# Side-chain swaps in a nanobody against a Pseudomonas aeruginosa DUF6482 family protein

Target sequence: MNMQDLAGRVQAGHIDALHLVSLEGGIYVLEAQMGGRAYPVEDDLGQPVSLRSVEHARQVLRGLDRVPVSLVS

Starting nanobody, numbered sequentially: QVQLQESGGGLVQPGGSLRLSCSASGSSFSDYSLGWYRQALGKQRELVANIFTSGSTLYIDSVKGRFTISRDNAKNMVYLQMNSLKPEDTAVYFCNARKLFGVGDPKLDSYWGQGTQVTVSS

Modelled complex:
Amino acid sequence: MNMQDLAGRVQAGHIDALHLVSLEGGIYVLEAQMGGRAYPVEDDLGQPVSLRSVEHARQVLRGLDRVPVSLVS
Amino acid sequence: QVQLQESGGGLVQPGGSLRLSCSASGSSFSDYSLGWYRQALGKQRELVANIFTSGSTLYIDSVKGRFTISRDNAKNMVYLQMNSLKPEDTAVYFCNARKLFGVGDPKLDSYWGQGTQVTVSS
């Protein structure tokens, strides 16, 4: 799901959690938990959002404070 | 619970191609994020490519345009097509399957294969 879809689903109460998942080597991806399944958060081009740090993730997720966000390694 | 087995490694000349396969037993891949990693002698393991449950893909810069990850959920397979191979691609290649459970205190299921050697040498 892209960031706009994520924001809309967060507002609707459909997102159970956001997970920042390490793929090792300083590469992180963001996954949304919805309906017992994980969905990668993607940019407008359909590419998974890849992040280089937890600080970068906080910037990307500003305004989504209603949903728990956890680092998973 | 999930067991992974890689195949398709070998010795190849620079510019050559190889196709790696990874099969799963014990559970369906359909809910797993799948990846290929590599470890060269004396180096840390690094991501090569990942394919998500959505079918979206992520590649490291050094393999973009040369490598393609794909999945076949019906056959419980993940593949890595490697074209235009370079000596720098020499490594043991590992298949990984990863799934998260839970919300407040998530549990990570992560499984690794034994690895398959890829050697690119002139």

Every structure here was computed, and every statement about binding comes from a prediction of the interface rather than a measurement.

## Trial 1: F52Y and L108I

In the nanobody's CDR2, F52 lay against target V29, P40 and P48, while L108 in CDR3 touched target V72. Swapping both was expected to reduce affinity, so the starting design remained the template, the best design so far on which each trial was built.

Y52 hydrogen-bonded to target E31 and kept P40 but lost V29 and P48, while I108 added target S73. The new polar bond may have been poor compensation for lost nonpolar contact, though either swap could have been responsible.

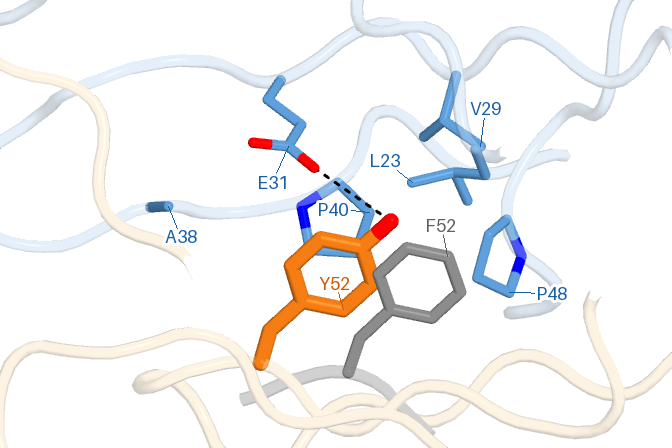
F52Y near target V29, E31, P40 and P48, with the old side chain gray, the new one orange and target residues blue. Dashes in these pictures mark polar contacts in a single prediction; a bond that most other predictions lack is treated as absent in the text.

## Trial 2: S54T and D105S

Binder S54 in CDR2 touched target P40 and hydrogen-bonded to E42. D105 in CDR3 had no lasting contact with the target. Predicted affinity rose, and the double swap became the template.

T54 gave up the E42 bond and rested on target Y39 and P40, while S105 still made no steady contact. Threonine's extra methyl group may suit those two rings, but removing the charge at 105 could also have mattered.

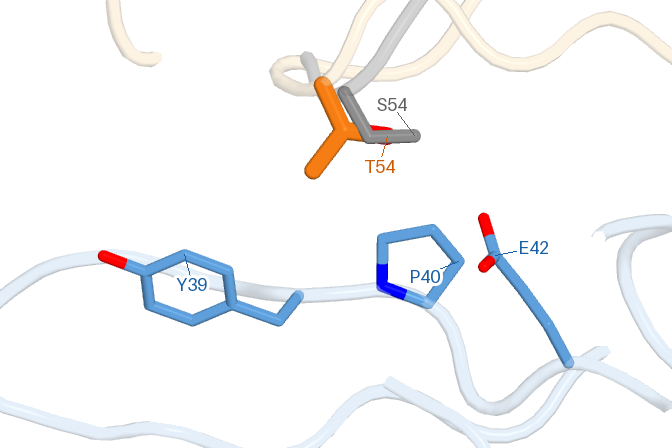
S54T beside target Y39, P40 and E42.

## Trial 3: R98Y

The binder's R98, in CDR3, only grazed target V21, S22 and L23. Tyrosine left predicted affinity about level, and the template was kept.

Y98 packed against target V21, L23 and E31 and hydrogen-bonded to E31. A ring with a polar tip seems suited to this mixed surface, yet the added contacts brought no clear benefit.

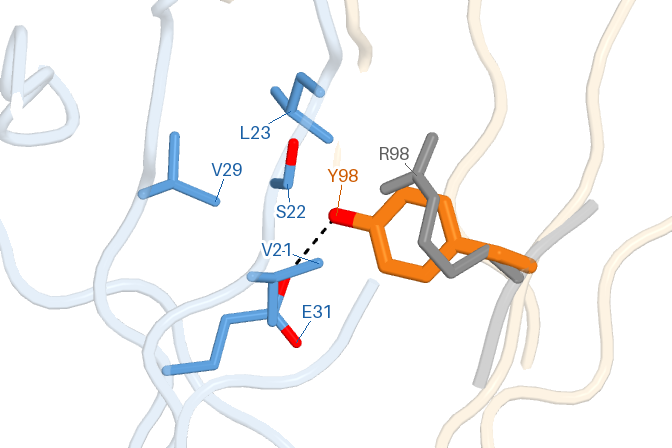
R98Y with target V21, L23 and E31.

## Trial 4: T53K and L100M

Binder T53 in CDR2 made hydrogen bonds to target R37 and the backbone of A38. L100 in CDR3 touched target H19, and its backbone bonded to Q33. The variant underperformed in silico and was dropped.

M100 spread across target H19, V21 and V72, but K53 lost both bonds and merely brushed A38. That loss, perhaps with repulsion between lysine and target R37, is a plausible but unisolated cause.

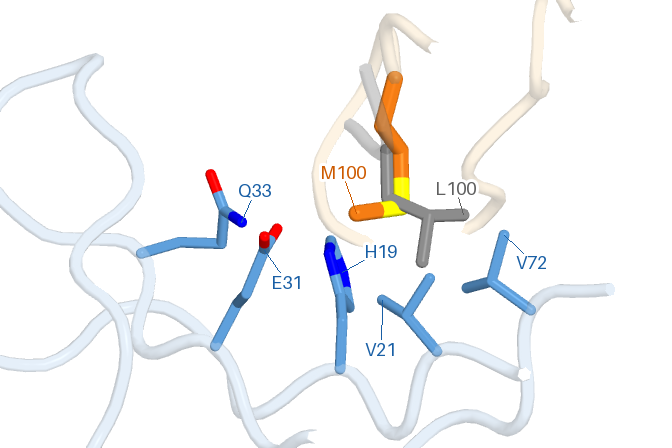
L100M near target H19, V21 and V72.

## Trial 5: V103P

V103, in the binder's CDR3, made only glancing contact with target D16 and A17. With proline there, predicted affinity hardly moved, and the template stood.

P103 had no steady partner, while binder D31 gained a salt bridge to target R37. The valine side chain was probably contributing little.

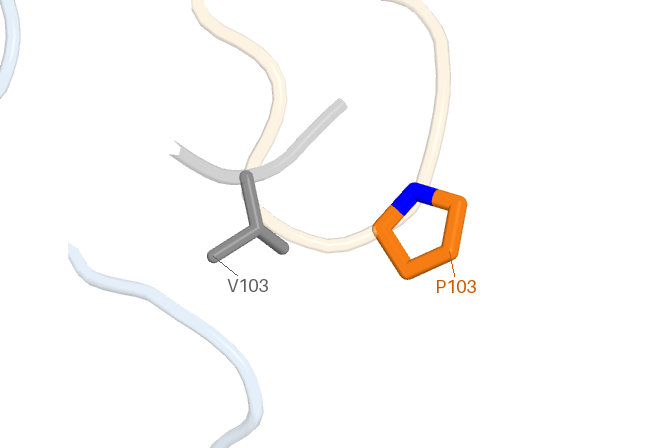
V103P, with the old binder laid onto the new pose and no target residue close enough to draw.

## Trial 6: F52I and V103K

Binder F52 covered target V29, P40 and P48, and V103 skimmed D16 and A17. This variant was expected to be a weaker binder and was set aside.

I52 touched target P40, E42 and P48 but missed V29, and K103 found no partner. Binder T53 also lost its bond to target A38. Since position 103 had tolerated proline, the missing aromatic ring at 52 is the likelier cause.

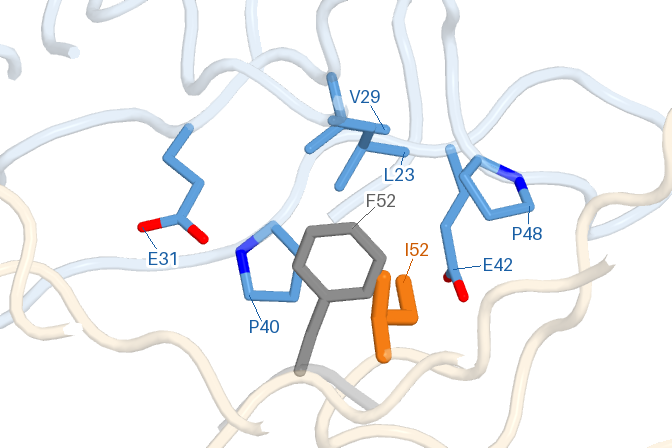
F52I among target V29, P40, E42 and P48.

## Trial 7: R98G and F101N

In the binder's CDR3, R98 lightly touched target V21, S22 and L23, and F101 had no steady target contact. Predicted affinity fell sharply, so neither swap was kept.

Neither new residue engaged the target, and the nanobody's pose shifted. The few contacts lost hardly explain so large a drop. One or both of the original residues may have supported the loop's shape.

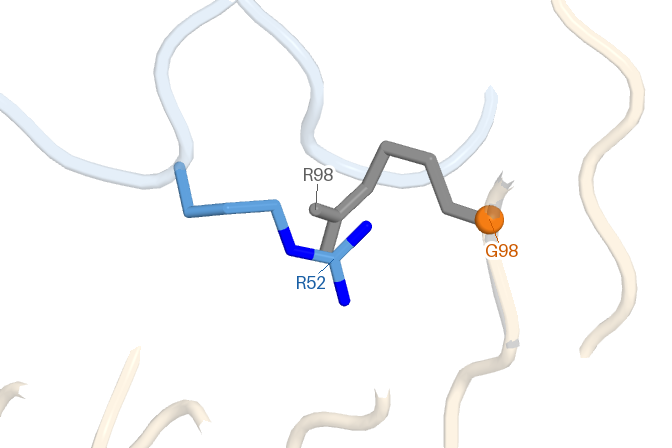
R98G near target R52, with the old binder laid onto the new pose.

## Trial 8: S30G and P106N

Binder S30 in CDR1 just reached target R37, while P106 in CDR3 sat against target H19 and V72. The pair performed about as well as the template in silico and was not adopted.

G30 made no steady contact, and N106 only brushed target S70, L71 and V72. The proline's packing was apparently dispensable, at least alongside S30G.

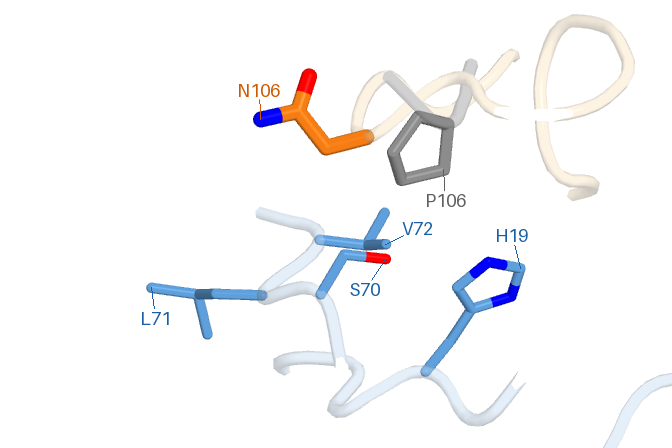
P106N near target H19, S70, L71 and V72.

## Trial 9: F52Y

This time binder F52, resting on target V29, P40 and P48, was the only residue swapped. The added hydroxyl was expected to reduce affinity, and phenylalanine stayed.

Y52 bonded to target E31 and kept P40 and P48, but again lost V29. Binder Y37 and T53 lost their hydrogen bonds to the target backbone, although R98 gained a salt bridge to target E31. Accommodating the hydroxyl probably drew the ring away from V29 and disturbed the surrounding fit.

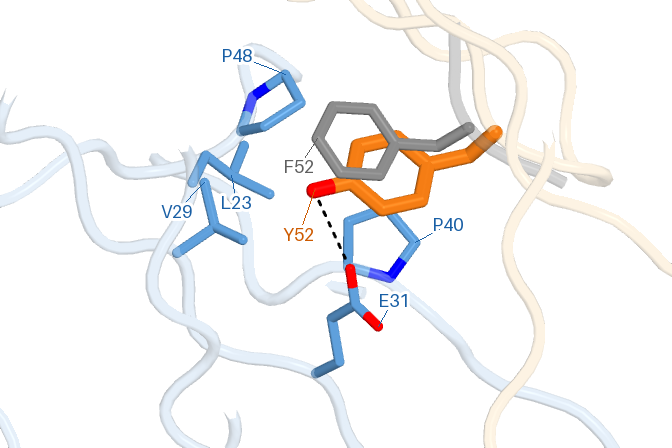
F52Y with target V29, E31, P40 and P48.

## Trial 10: L100V

Binder L100 leaned on target H19, with a backbone bond to Q33. The valine variant outperformed the template in silico and replaced it.

V100 touched both H19 and V72 of the target. Further along CDR3, V103 gained contact with target A17 and a backbone bond to H19, and P106 reached target S70. A compact, branched side chain may have let the loop settle against these strands. Similar contacts had appeared with L100M, where T53K could have masked any benefit.

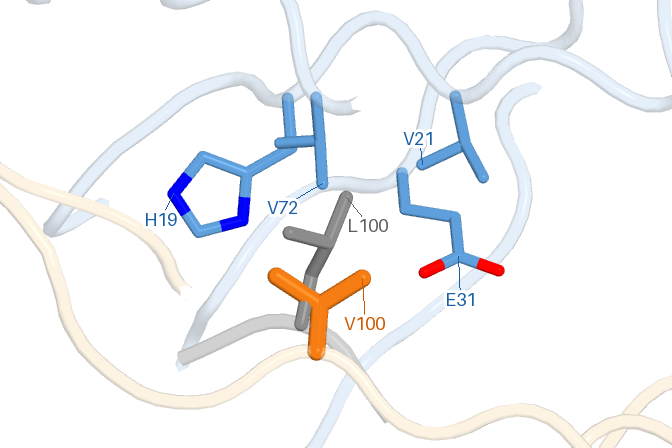
L100V beside target H19, V21 and V72.

## Trial 11: L108M

The binder's L108 rested on target V72. Methionine made no appreciable difference to predicted affinity, so leucine was retained.

M108 only grazed target V21 and V72. Binder V100 gained contacts with target V21 and Q33 while V103 lost those with A17 and H19, changes that may have cancelled out.

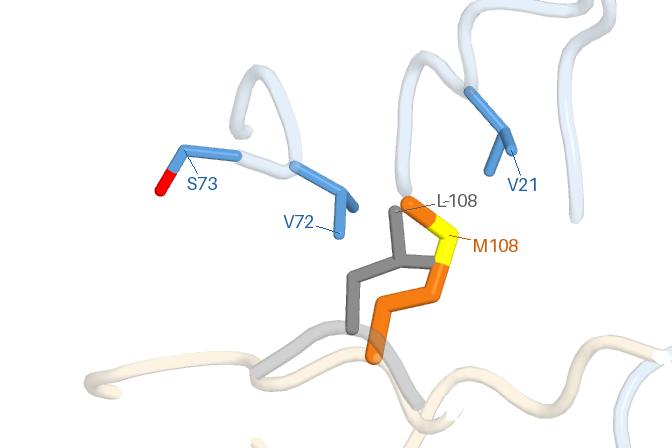
L108M near target V21, V72 and S73.

## Trial 12: R98Y and G104M

In the binder's CDR3, R98 barely reached target V21 and L23, and G104 lay at the edge of target S70. Together the swaps were expected to enhance affinity, and both entered the template.

Y98 again packed on target V21 and L23 and bonded to E31, while M104 gave the loop a nonpolar contact with target P68. Framework residues Y37 and L47 lost their hold on target L23. Because R98Y alone had been neutral on an earlier template, the methionine may have supplied the gain, but it was never tested separately.

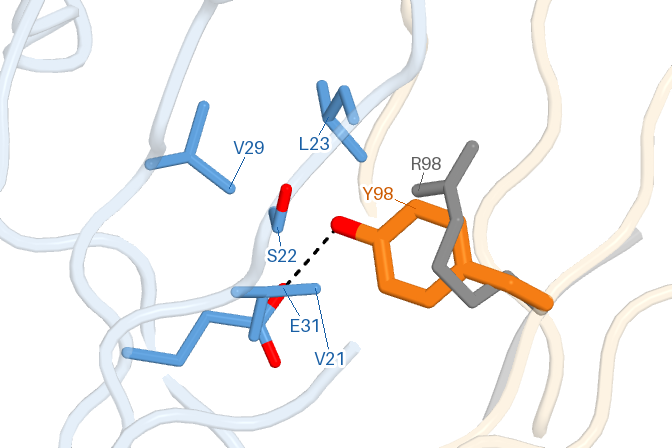
R98Y alongside target V21, L23 and E31.

## Trial 13: F52Y and T53L

Binder F52 still lay on target V29, P40 and P48, whereas T53 now barely met A38. Predicted affinity fell with these swaps, leaving the template unchanged.

Y52 once more traded target V29 for E31, L53 added no real contact, and binder T54 lost target P40. Tyrosine's earlier result suggests it could account for the decline by itself.

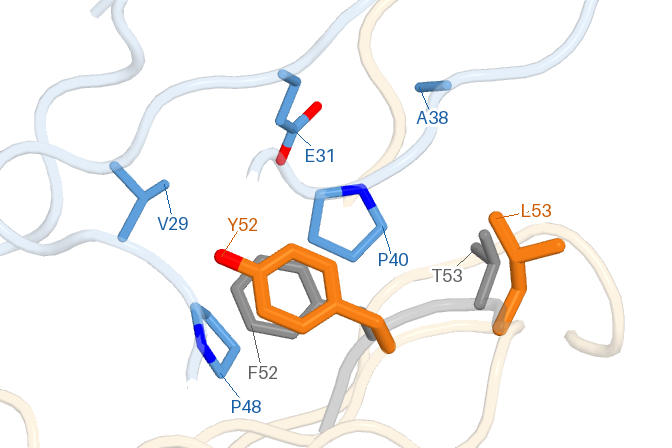
F52Y and T53L near target V29, E31, A38, P40 and P48.

## Trial 14: S56F and V100G

Binder S56 in CDR2 hydrogen-bonded to target E42 and touched P48, and V100 packed against H19 and V72. The result was expected to be a much weaker binder and was discarded.

The complex could not be modelled reliably, so no new contacts could be read. Phenylalanine removes a hydrogen-bonding hydroxyl and adds bulk, while glycine removes the packing side chain at 100. Either might have undone the fit.

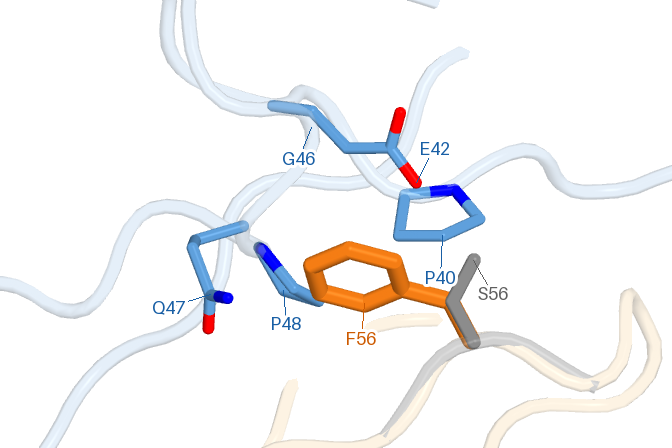
S56F near target P40, E42 and P48, with the variant laid onto the earlier design's pose.

## Trial 15: F52R and L108F

The binder's F52 spanned target V29, P40 and P48, and L108 now touched target S73. This pair underperformed badly in silico, and the template stayed.

No dependable binding arrangement emerged. A charged arginine seems a poor match for a valine and two prolines, though the bulkier residue at 108 may have shared the blame.

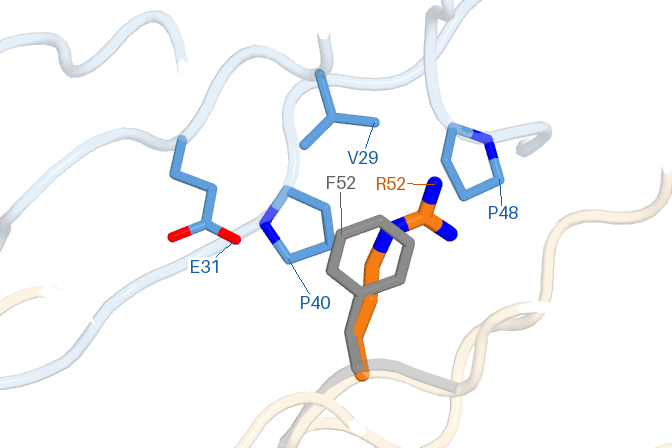
F52R near target V29, E31, P40 and P48, with the variant laid onto the earlier design's pose.

## Trial 16: T54W and K107L

Binder T54 sat on target Y39 and P40, and K107 in CDR3 skimmed target V72. Predicted affinity dropped steeply, and neither swap went forward.

W54 touched target A38 as well as Y39 and P40, while L107 remained marginal. These contacts do not explain the drop. Tryptophan's bulk may have strained CDR2, or the lysine may have mattered indirectly.

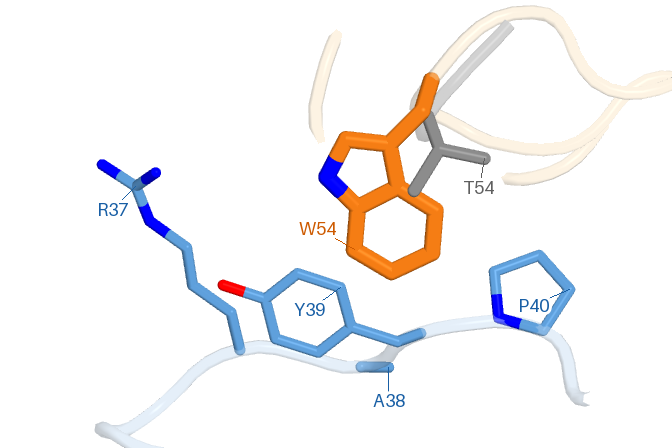
T54W beside target A38, Y39 and P40.

## Trial 17: L108Y

Binder L108 contacted S73, the last residue of the target chain shown. Tyrosine was expected to reduce affinity and was not kept.

Y108 reached target V72 as well, and the framework regained target L23. However, binder M104 lost target P68, V103 lost its bond to H19, and T54 lost Y39. The larger ring probably nudged the loops away from contacts worth more than those it added.

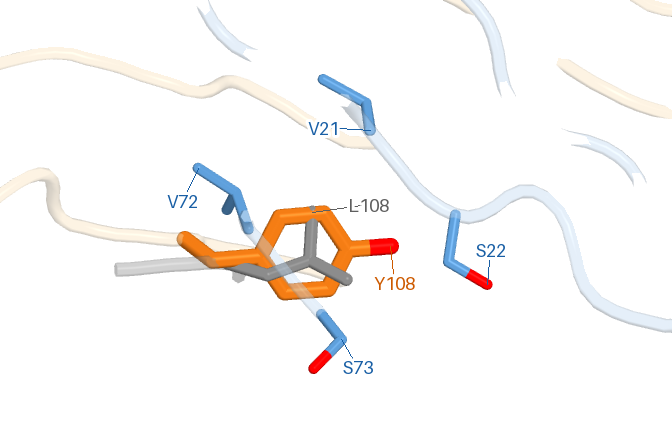
L108Y near target V21, V72 and S73.

## Trial 18: F52L and L108Y

Binder F52 was seated on target V29, P40 and P48, and L108 on S73. Swapping both gave a weaker predicted binder, so the template was retained.

L52 kept target P40 and P48 but missed V29, and Y108 touched V72 and S73. Binder Y98 lost its bond to target E31, and M104 again left P68. L108Y had lowered predicted affinity alone, so the leucine's own effect is uncertain.

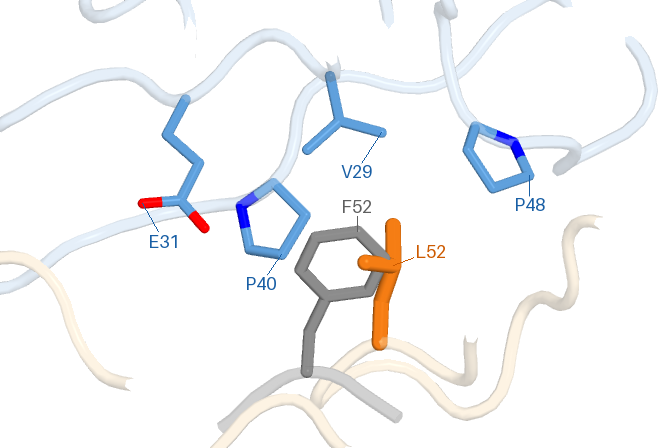
F52L among target V29, P40 and P48.

## The resulting design

The best design came from trial 12 and carried S54T, R98Y, L100V, G104M and D105S. Its interface was modelled with confidence, and it was expected to be a far stronger binder than the starting nanobody.

Final sequence: QVQLQESGGGLVQPGGSLRLSCSASGSSFSDYSLGWYRQALGKQRELVANIFTTGSTLYIDSVKGRFTISRDNAKNMVYLQMNSLKPEDTAVYFCNAYKVFGVMSPKLDSYWGQGTQVTVSS

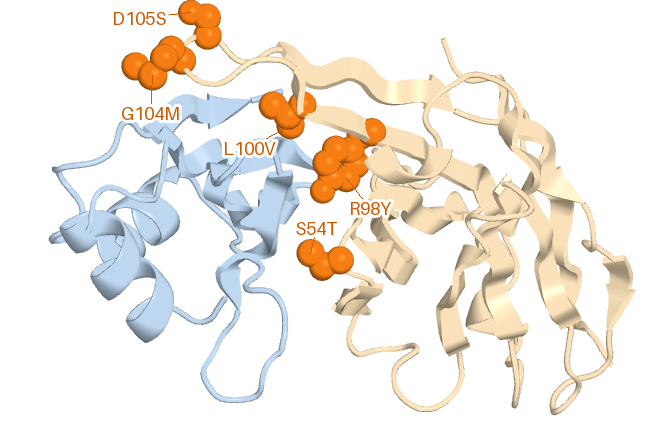
The final complex, with the target pale blue, the binder pale orange and the side chains that differ from the start as orange spheres.

## What this target wants from a binder

In CDR2, the predictions favor phenylalanine at 52, covering target V29, P40 and P48. No replacement was seen to keep V29, and every variant that changed 52 underperformed, though only tyrosine was tested alone. Small hydroxyl-bearing residues appear to suit the nearby positions: T54 against target Y39 and P40, and S56 bonding to target E42.

In CDR3, they favor a compact nonpolar residue at 100, with valine on target H19 and V72. They also favor the pairing of Y98, which meets target V21, L23 and E31, with M104 on target P68. Binder positions 103 and 106 appeared more tolerant, and 108 accepted methionine as well as leucine. The framework completed the modelled interface, with R45 forming a salt bridge to target E24 and L47 touching target I27, though neither was varied.

The predictions argue against tyrosine at binder positions 52 and 108. Bulky rings at 54 or 56, arginine at 52 and glycine at 98 or 100 also call for caution, although each was tried only with a second swap. Extra contacts did not reliably raise predicted affinity, so each swap is best judged together with what it displaces elsewhere.